The target is a carrier domain-containing protein from Arcanobacterium.

Target sequence: MDNTDPRDLALAQIRVALDDIAPEINDDEIVPDARLVDDLGLDEVSVWALVTNVEMISKKHVADSAIHALSSVEDLMVLIMDEPATSQEDDAQDLASAAADLASLFNR

Starting minibinder: NNSRKARRRRIRKKKKRYIRILKSFYKRLEEWEEELKKGGSDSEIIRYIELLMELILELIEMLEEVGPDDEERFDEVEERAKRLVKEIHKARRQ

Here is the predicted structure of the unmutated complex.
Amino acid sequence: MDNTDPRDLALAQIRVALDDIAPEINDDEIVPDARLVDDLGLDEVSVWALVTNVEMISKKHVADSAIHALSSVEDLMVLIMDEPATSQEDDAQDLASAAADLASLFNR
Amino acid sequence: NNSRKARRRRIRKKKKRYIRILKSFYKRLEEWEEELKKGGSDSEIIRYIELLMELILELIEMLEEVGPDDEERFDEVEERAKRLVKEIHKARRQ
Repeated sequence: MDNTDPRDLALAQIRVALDDIAPEINDDEIVPDARLVDDLGLDEVSVWALVTNVEMISKKHVADSAIHALSSVEDLMVLIMDEPATSQEDDAQDLASAAADLASLFNR
Repeated sequence: NNSRKARRRRIRKKKKRYIRILKSFYKRLEEWEEELKKGGSDSEIIRYIELLMELILELIEMLEEVGPDDEERFDEVEERAKRLVKEIHKARRQ
């Protein structure tokens, strides 16, 4: 099952993920050298949402530190072309602590 | 002035996009919760997913209520959106 160019697959997955959150962006604009912020108009919330959608579609994992470094579509393509990374968190999050912080933020 | 008009346009666009993102995430969290229940997963993560889903609905309501002229309120709601989206990403990895 290796009849698809990995770059073409990654790009297609990004296009599907973007269609879900920003359908006004045409596939013609979603090219490897397009800048996520400057060319596609994605802000921080949208970039995190894009990555999360891409992870779900590709079944790959993108580390938080790698998300901070994303600039272009190709940057994201490279991250999801690699073999699935083990989910090795430098900073494991306690669910109870996260829930308390979120509840406090929403005045709960 | 022109910069205020540009800011209002940007807020309207962000508001629309954030609501779309949140509705999409709500549906994906529902699907994930169902998968975890079938797999016999720990009730702690399931309860956390349910909290995230409740907060999504609350945030959508906040976004629908805020107008593009209320910049301070939008900034507060935007910070909540940033935090929630990042937490959903972190939770998905678990």

Every structure and outcome here was computed, so "better" and "worse" describe predictions and not measured affinities.

The first trial introduced lysine 82 to isoleucine in the binder, and what came out was no real shift in predicted binding. Lys82, on the third helix, had rested against the target's Glu44 and Val45 and formed a salt bridge with that glutamate. Isoleucine kept the packing without the charge, suggesting that the bridge was dispensable. The starting design remained the current lead.

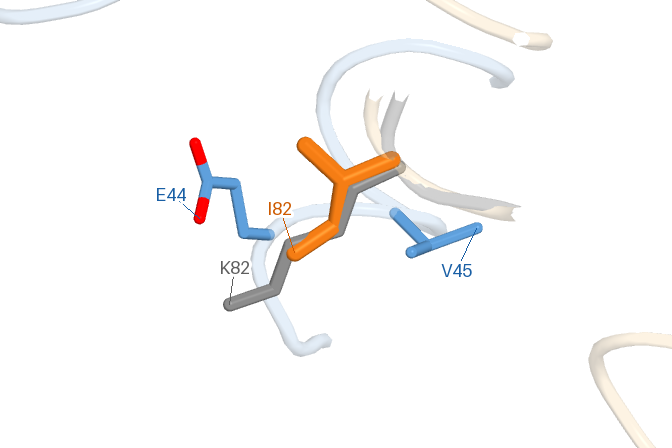
Lysine 82 to isoleucine beside Glu44 and Val45, with the old side chain gray, the new one orange and target residues blue. Throughout, dashed lines are the polar contacts of just the one model drawn; the description keeps to bonds found in a majority of the models.

Carrying arginine 80 to leucine, the binder was predicted to attach about as firmly as the current lead. Leucine gave up a hydrogen bond to the backbone of the target's Leu105 but still lay against Leu105 and Phe106. Nonpolar contact seemed to be enough there.

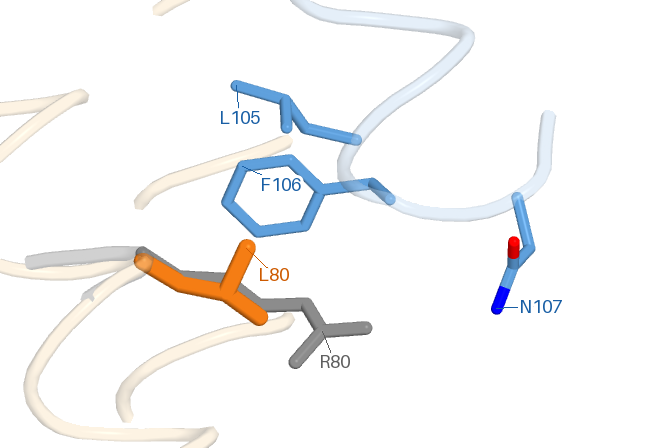
Arginine 80 to leucine near the target's Leu105 and Phe106.

The next trial combined leucine 84 to valine with arginine 93 to threonine, and predicted affinity held steady. Leu84 had only grazed the target's Leu102 and Phe106, whereas valine settled against Phe106. Threonine kept contact with the target's His61 but lost the salt bridge to Asp64. Neither substitution was kept.

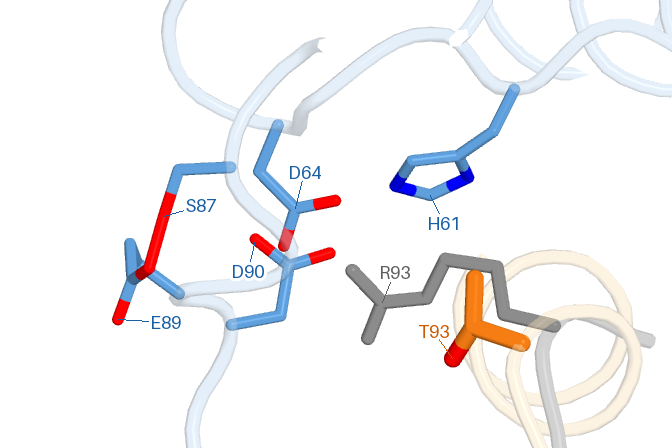
Arginine 93 to threonine near the target's His61 and Asp64.

When arginine 17 to serine was assessed, the variant bound less strongly than the current lead in the prediction. From the first helix, arginine had reached the target's loops, pairing with Glu24 and hydrogen bonding to the Gly41 backbone. Serine merely brushed the target's Ile21 and Ser46, and was probably too small to offer anything in exchange.

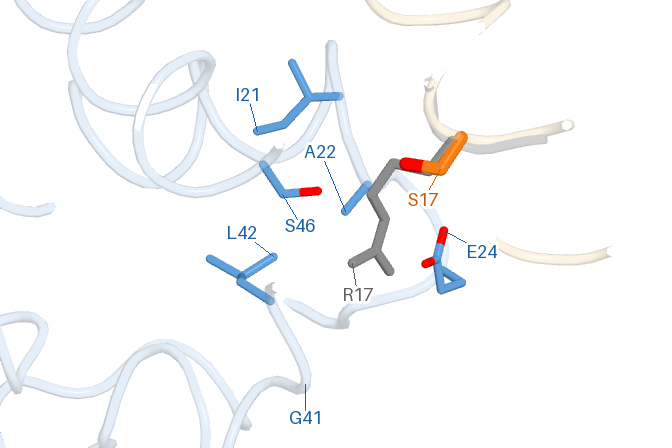
Arginine 17 to serine near the target's Ile21, Glu24, Gly41 and Ser46.

Introducing glutamate 58 to arginine brought a decline in predicted binding. This second-helix glutamate had lain against the target's Phe106 and paired with Arg108. Arginine made only a hydrogen bond to Asn107, and the binder's Glu54 and Leu55 also lost hold of Arg108. The reversed charge plausibly repelled the target's tail.

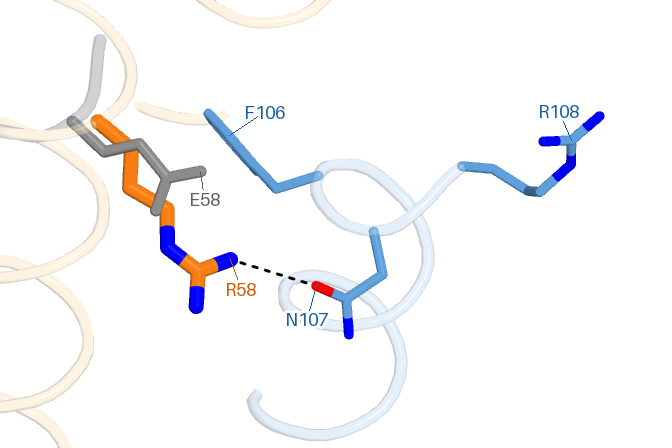
Glutamate 58 to arginine beside the target's Phe106, Asn107 and Arg108.

With serine 24 to asparagine and arginine 80 to tyrosine, the binder was expected to attach with much the same firmness. Asparagine still hydrogen bonded to the target's Asp20, now through its backbone. Tyrosine, like leucine earlier, covered Leu105 and Phe106 without arginine's hydrogen bond. The current lead stayed as it was.

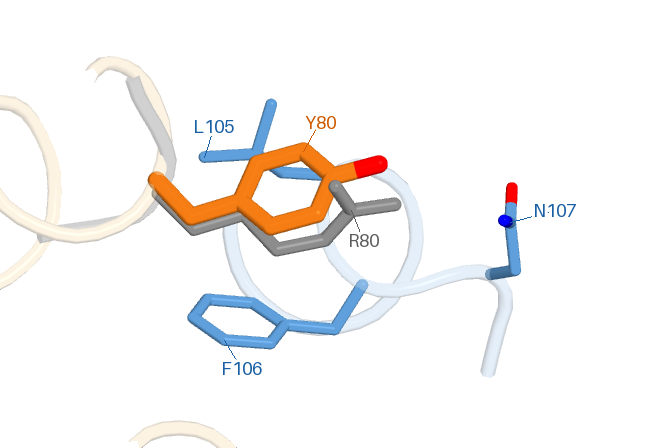
Arginine 80 to tyrosine near the target's Leu105 and Phe106.

The binder was then modified through lysine 82 to histidine and leucine 84 to lysine, and its predicted affinity fell sharply. The variant could not be placed reliably on the target, leaving no new contacts to read. A charge near the target's nonpolar Leu102 and Phe106 may have been costly, but the two substitutions could not be separated.

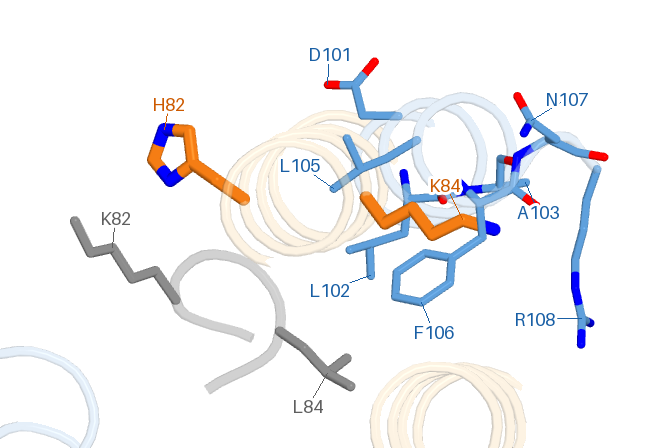
Lysine 82 to histidine and leucine 84 to lysine, laid onto the earlier design's pose, with the target's Leu102, Leu105 and Phe106.

Assessed together, arginine 17 to lysine and glutamate 87 to glutamine gave far weaker modelled binding than the current lead. Lys17 paired with the target's Asp43, abandoning Glu24 and Gly41, although the binder's Arg20 picked up Glu24. Gln87 stayed against the target's Leu102 but lost the hydrogen bond to Gln93. Either substitution could have been responsible, and these modest rearrangements did not explain so large a drop.

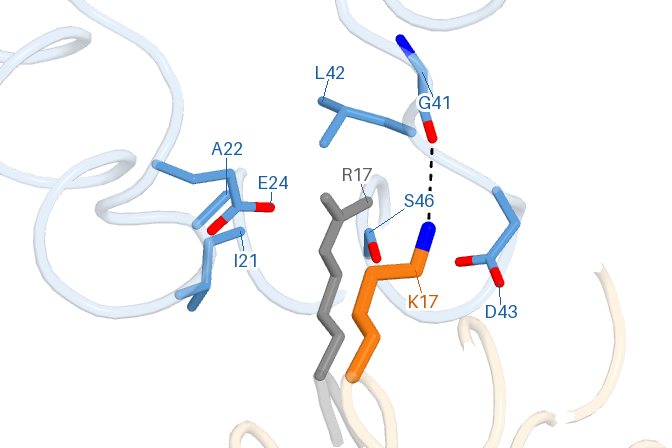
Arginine 17 to lysine near the target's Glu24, Gly41 and Asp43.

Introducing leucine 84 to serine lowered predicted binding. Serine did touch the target's Leu102, but farther away the binder's Tyr18 lost its contacts with the target's Asp43. Since valine had been tolerated, position 84 may need nonpolar character, perhaps to support the binder's own helices.

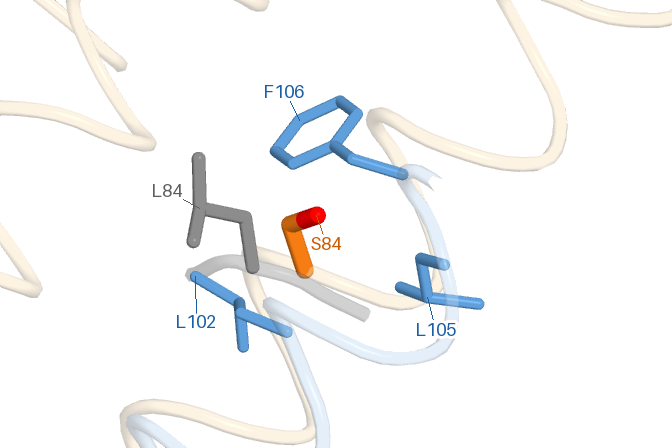
Leucine 84 to serine near the target's Leu102, Leu105 and Phe106.

Carrying isoleucine 45 to glutamate and lysine 86 to phenylalanine, the binder was predicted to attach less firmly. Ile45 had nestled against the target's Leu95, which glutamate scarcely reached. Phe86 kept contact with the target's Trp48 but could not form lysine's salt bridge to Glu44. Either loss might have accounted for the decline.

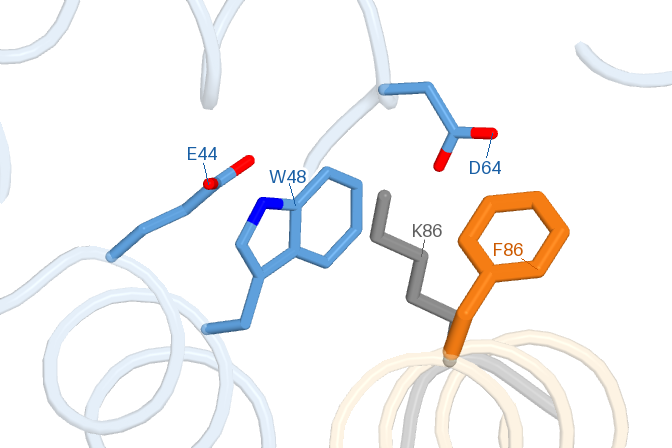
Lysine 86 to phenylalanine near the target's Glu44 and Trp48.

Next the binder was modified through arginine 28 to valine, and its predicted affinity rose. This first-helix arginine had formed a salt bridge with the target's Asp20, hydrogen bonded to Asn53 and leaned on Met56. Valine kept only Met56, while the binder's Val85 gained contact with the target's Val45. Perhaps a compact nonpolar group suited the methionine without the cost of immobilizing a long, charged side chain. This variant became the current lead.

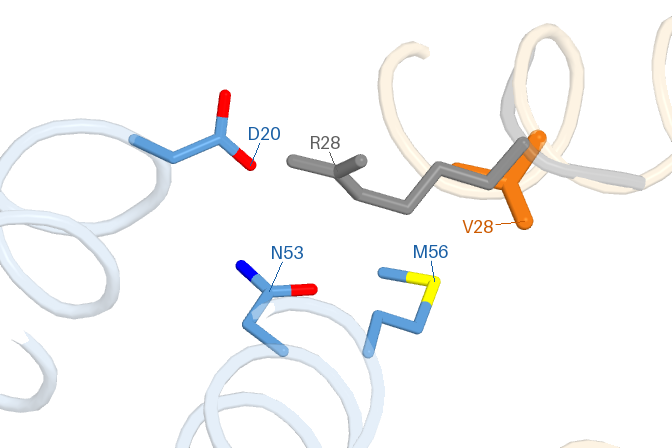
Arginine 28 to valine near the target's Asp20, Asn53 and Met56.

When tyrosine 18 to glutamine was assessed, the variant was computed to bind far less strongly than the current lead. The tyrosine had covered the target's Asp43 and Val45 while hydrogen bonding to the aspartate. Glutamine hardly reached either, and new packing by the binder's Ile21 and Leu84 did not compensate. The site appeared to need both the broad ring and its polar tip, though this trial did not separate them.

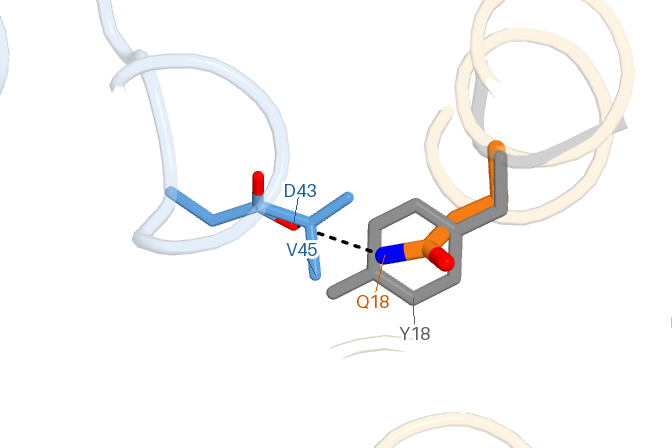
Tyrosine 18 to glutamine beside the target's Asp43 and Val45.

Introducing tyrosine 48 to phenylalanine produced no appreciable shift in predicted binding. From the second helix, either ring sat against the target's Leu95, Ala98, Ala99 and Leu102. The hydroxyl apparently added little on this nonpolar face, and the current lead kept its tyrosine.

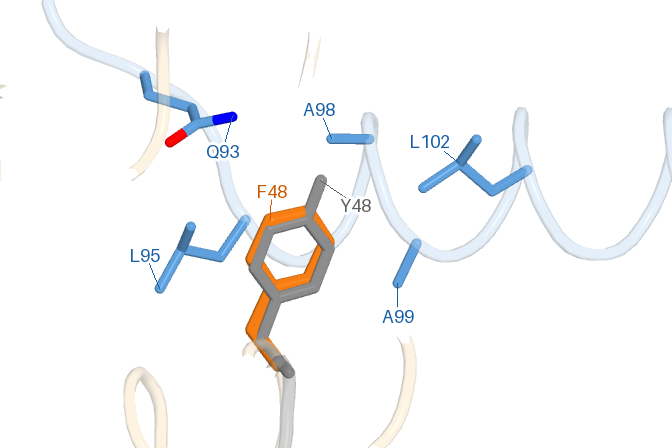
Tyrosine 48 to phenylalanine against the target's Leu95, Ala98, Ala99 and Leu102.

With leucine 51 to isoleucine and alanine 81 to arginine, the binder was expected to attach far less firmly. Leu51 had contacted the target's Ala99, and Ala81 had sat just within reach of its Val45. No dependable arrangement of the complex emerged. Arginine might have crowded a tight space, but altered branching at position 51 could also have contributed.

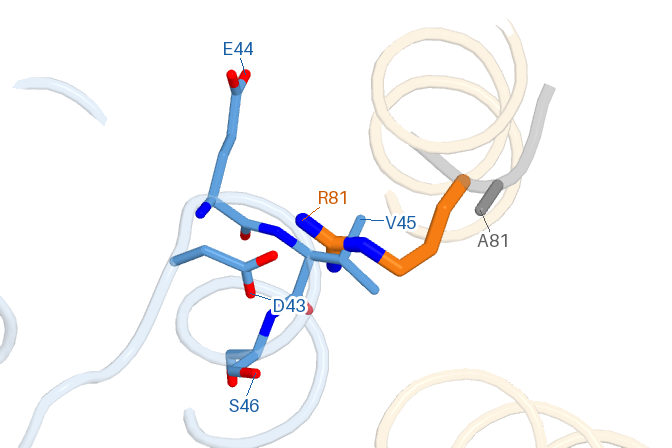
Alanine 81 to arginine, laid onto the earlier design's pose, near the target's Asp43, Glu44, Val45 and Ser46.

The binder was then modified through tyrosine 48 to phenylalanine together with histidine 89 to lysine, and its predicted affinity rose. Phe48 kept the same partners and had been neutral alone, which pointed to the third-helix lysine. Histidine had hydrogen bonded to the target's Glu55 and Asp64, and lysine turned those links into salt bridges. It gave up Thr52 but preserved the hydrogen bond to the Val62 backbone and the packing against Trp48 and Ile67. A long nonpolar stem with a positive tip seemed well matched to this pocket. Both substitutions were carried into the current lead.

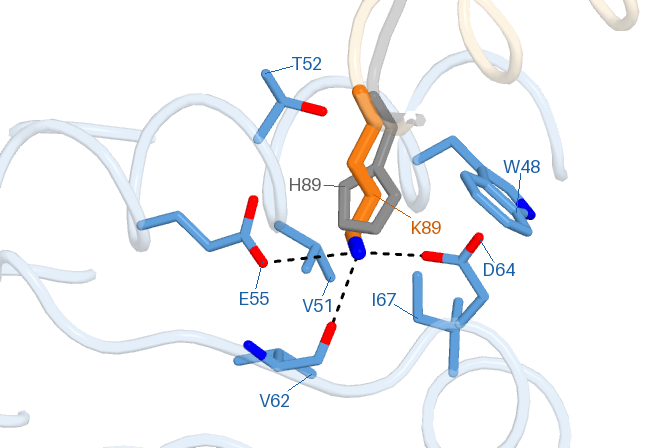
Histidine 89 to lysine among the target's Trp48, Glu55, Val62, Asp64 and Ile67.

Assessed on its own, leucine 84 to valine gave modelled binding about as strong as the current lead's. Valine again met the target's Phe106, which leucine had only skimmed. That fitted a position accepting more than one nonpolar shape, and leucine stayed.

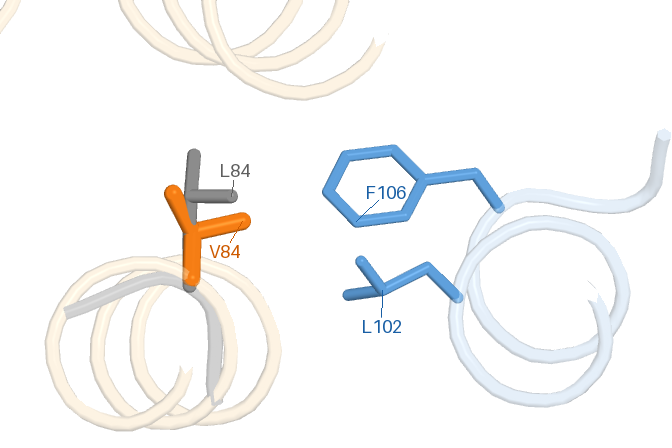
Leucine 84 to valine near the target's Leu102 and Phe106.

Introducing arginine 17 to tryptophan left predicted binding essentially unchanged. The ring replaced arginine's polar links with packing against the target's Ala22, Gly41, Leu42 and Ser46. Meanwhile the binder's Arg20 took over the Glu24 salt bridge, and its Lys13 hydrogen bonded to the Gly41 backbone. Bulk and help from neighbors apparently supplied what serine had not, but the current lead kept arginine.

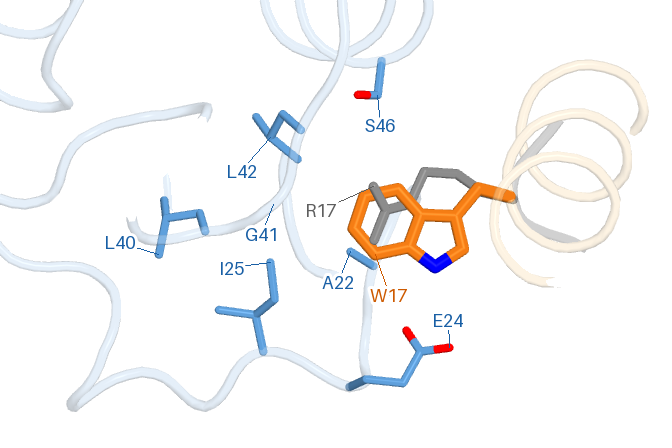
Arginine 17 to tryptophan near the target's Ala22, Glu24, Gly41, Leu42 and Ser46.

The best design overall therefore carried arginine 28 to valine, tyrosine 48 to phenylalanine and histidine 89 to lysine. It was predicted to bind better than the starting design, through a confidently modelled interface.

Its sequence: NNSRKARRRRIRKKKKRYIRILKSFYKVLEEWEEELKKGGSDSEIIRFIELLMELILELIEMLEEVGPDDEERFDEVEERAKRLVKEIKKARRQ

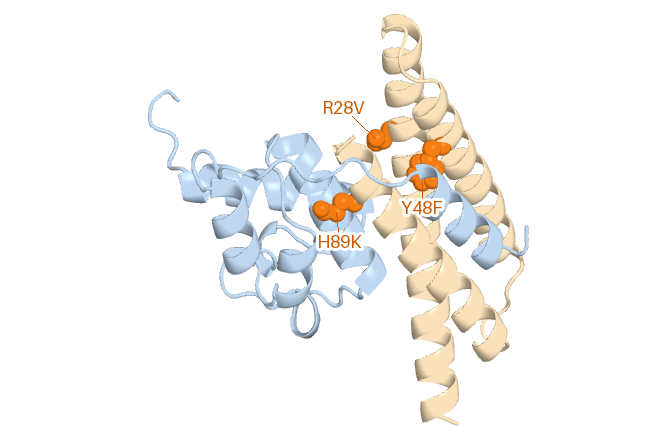
The whole final complex, with the target pale blue, the binder pale orange and side chains that differ from the start as orange spheres.

So what did this target want? On the binder's first helix, the predictions favored tyrosine at 18 over the target's Asp43 and Val45, a compact valine at 28 against Met56, and a large residue at 17, either arginine or tryptophan. On the second, they accepted either aromatic ring at 48 against the target's Leu95 to Leu102 face, and favored glutamate at 58 facing Arg108. On the third, they favored lysine at 89 between the target's Glu55 and Asp64 and a nonpolar residue at 84, while position 80 tolerated several bulky side chains.

The predictions argued against serine at binder positions 17 or 84, glutamine at 18 and a positive charge at 58. They also disfavored the paired substitutions at 82 and 84, 17 and 87, 45 and 86, and 51 and 81, without singling out a culprit. Salt bridges had to be judged site by site: those from binder positions 28 and 82 could be spared, while those gained at 89 accompanied stronger predicted binding.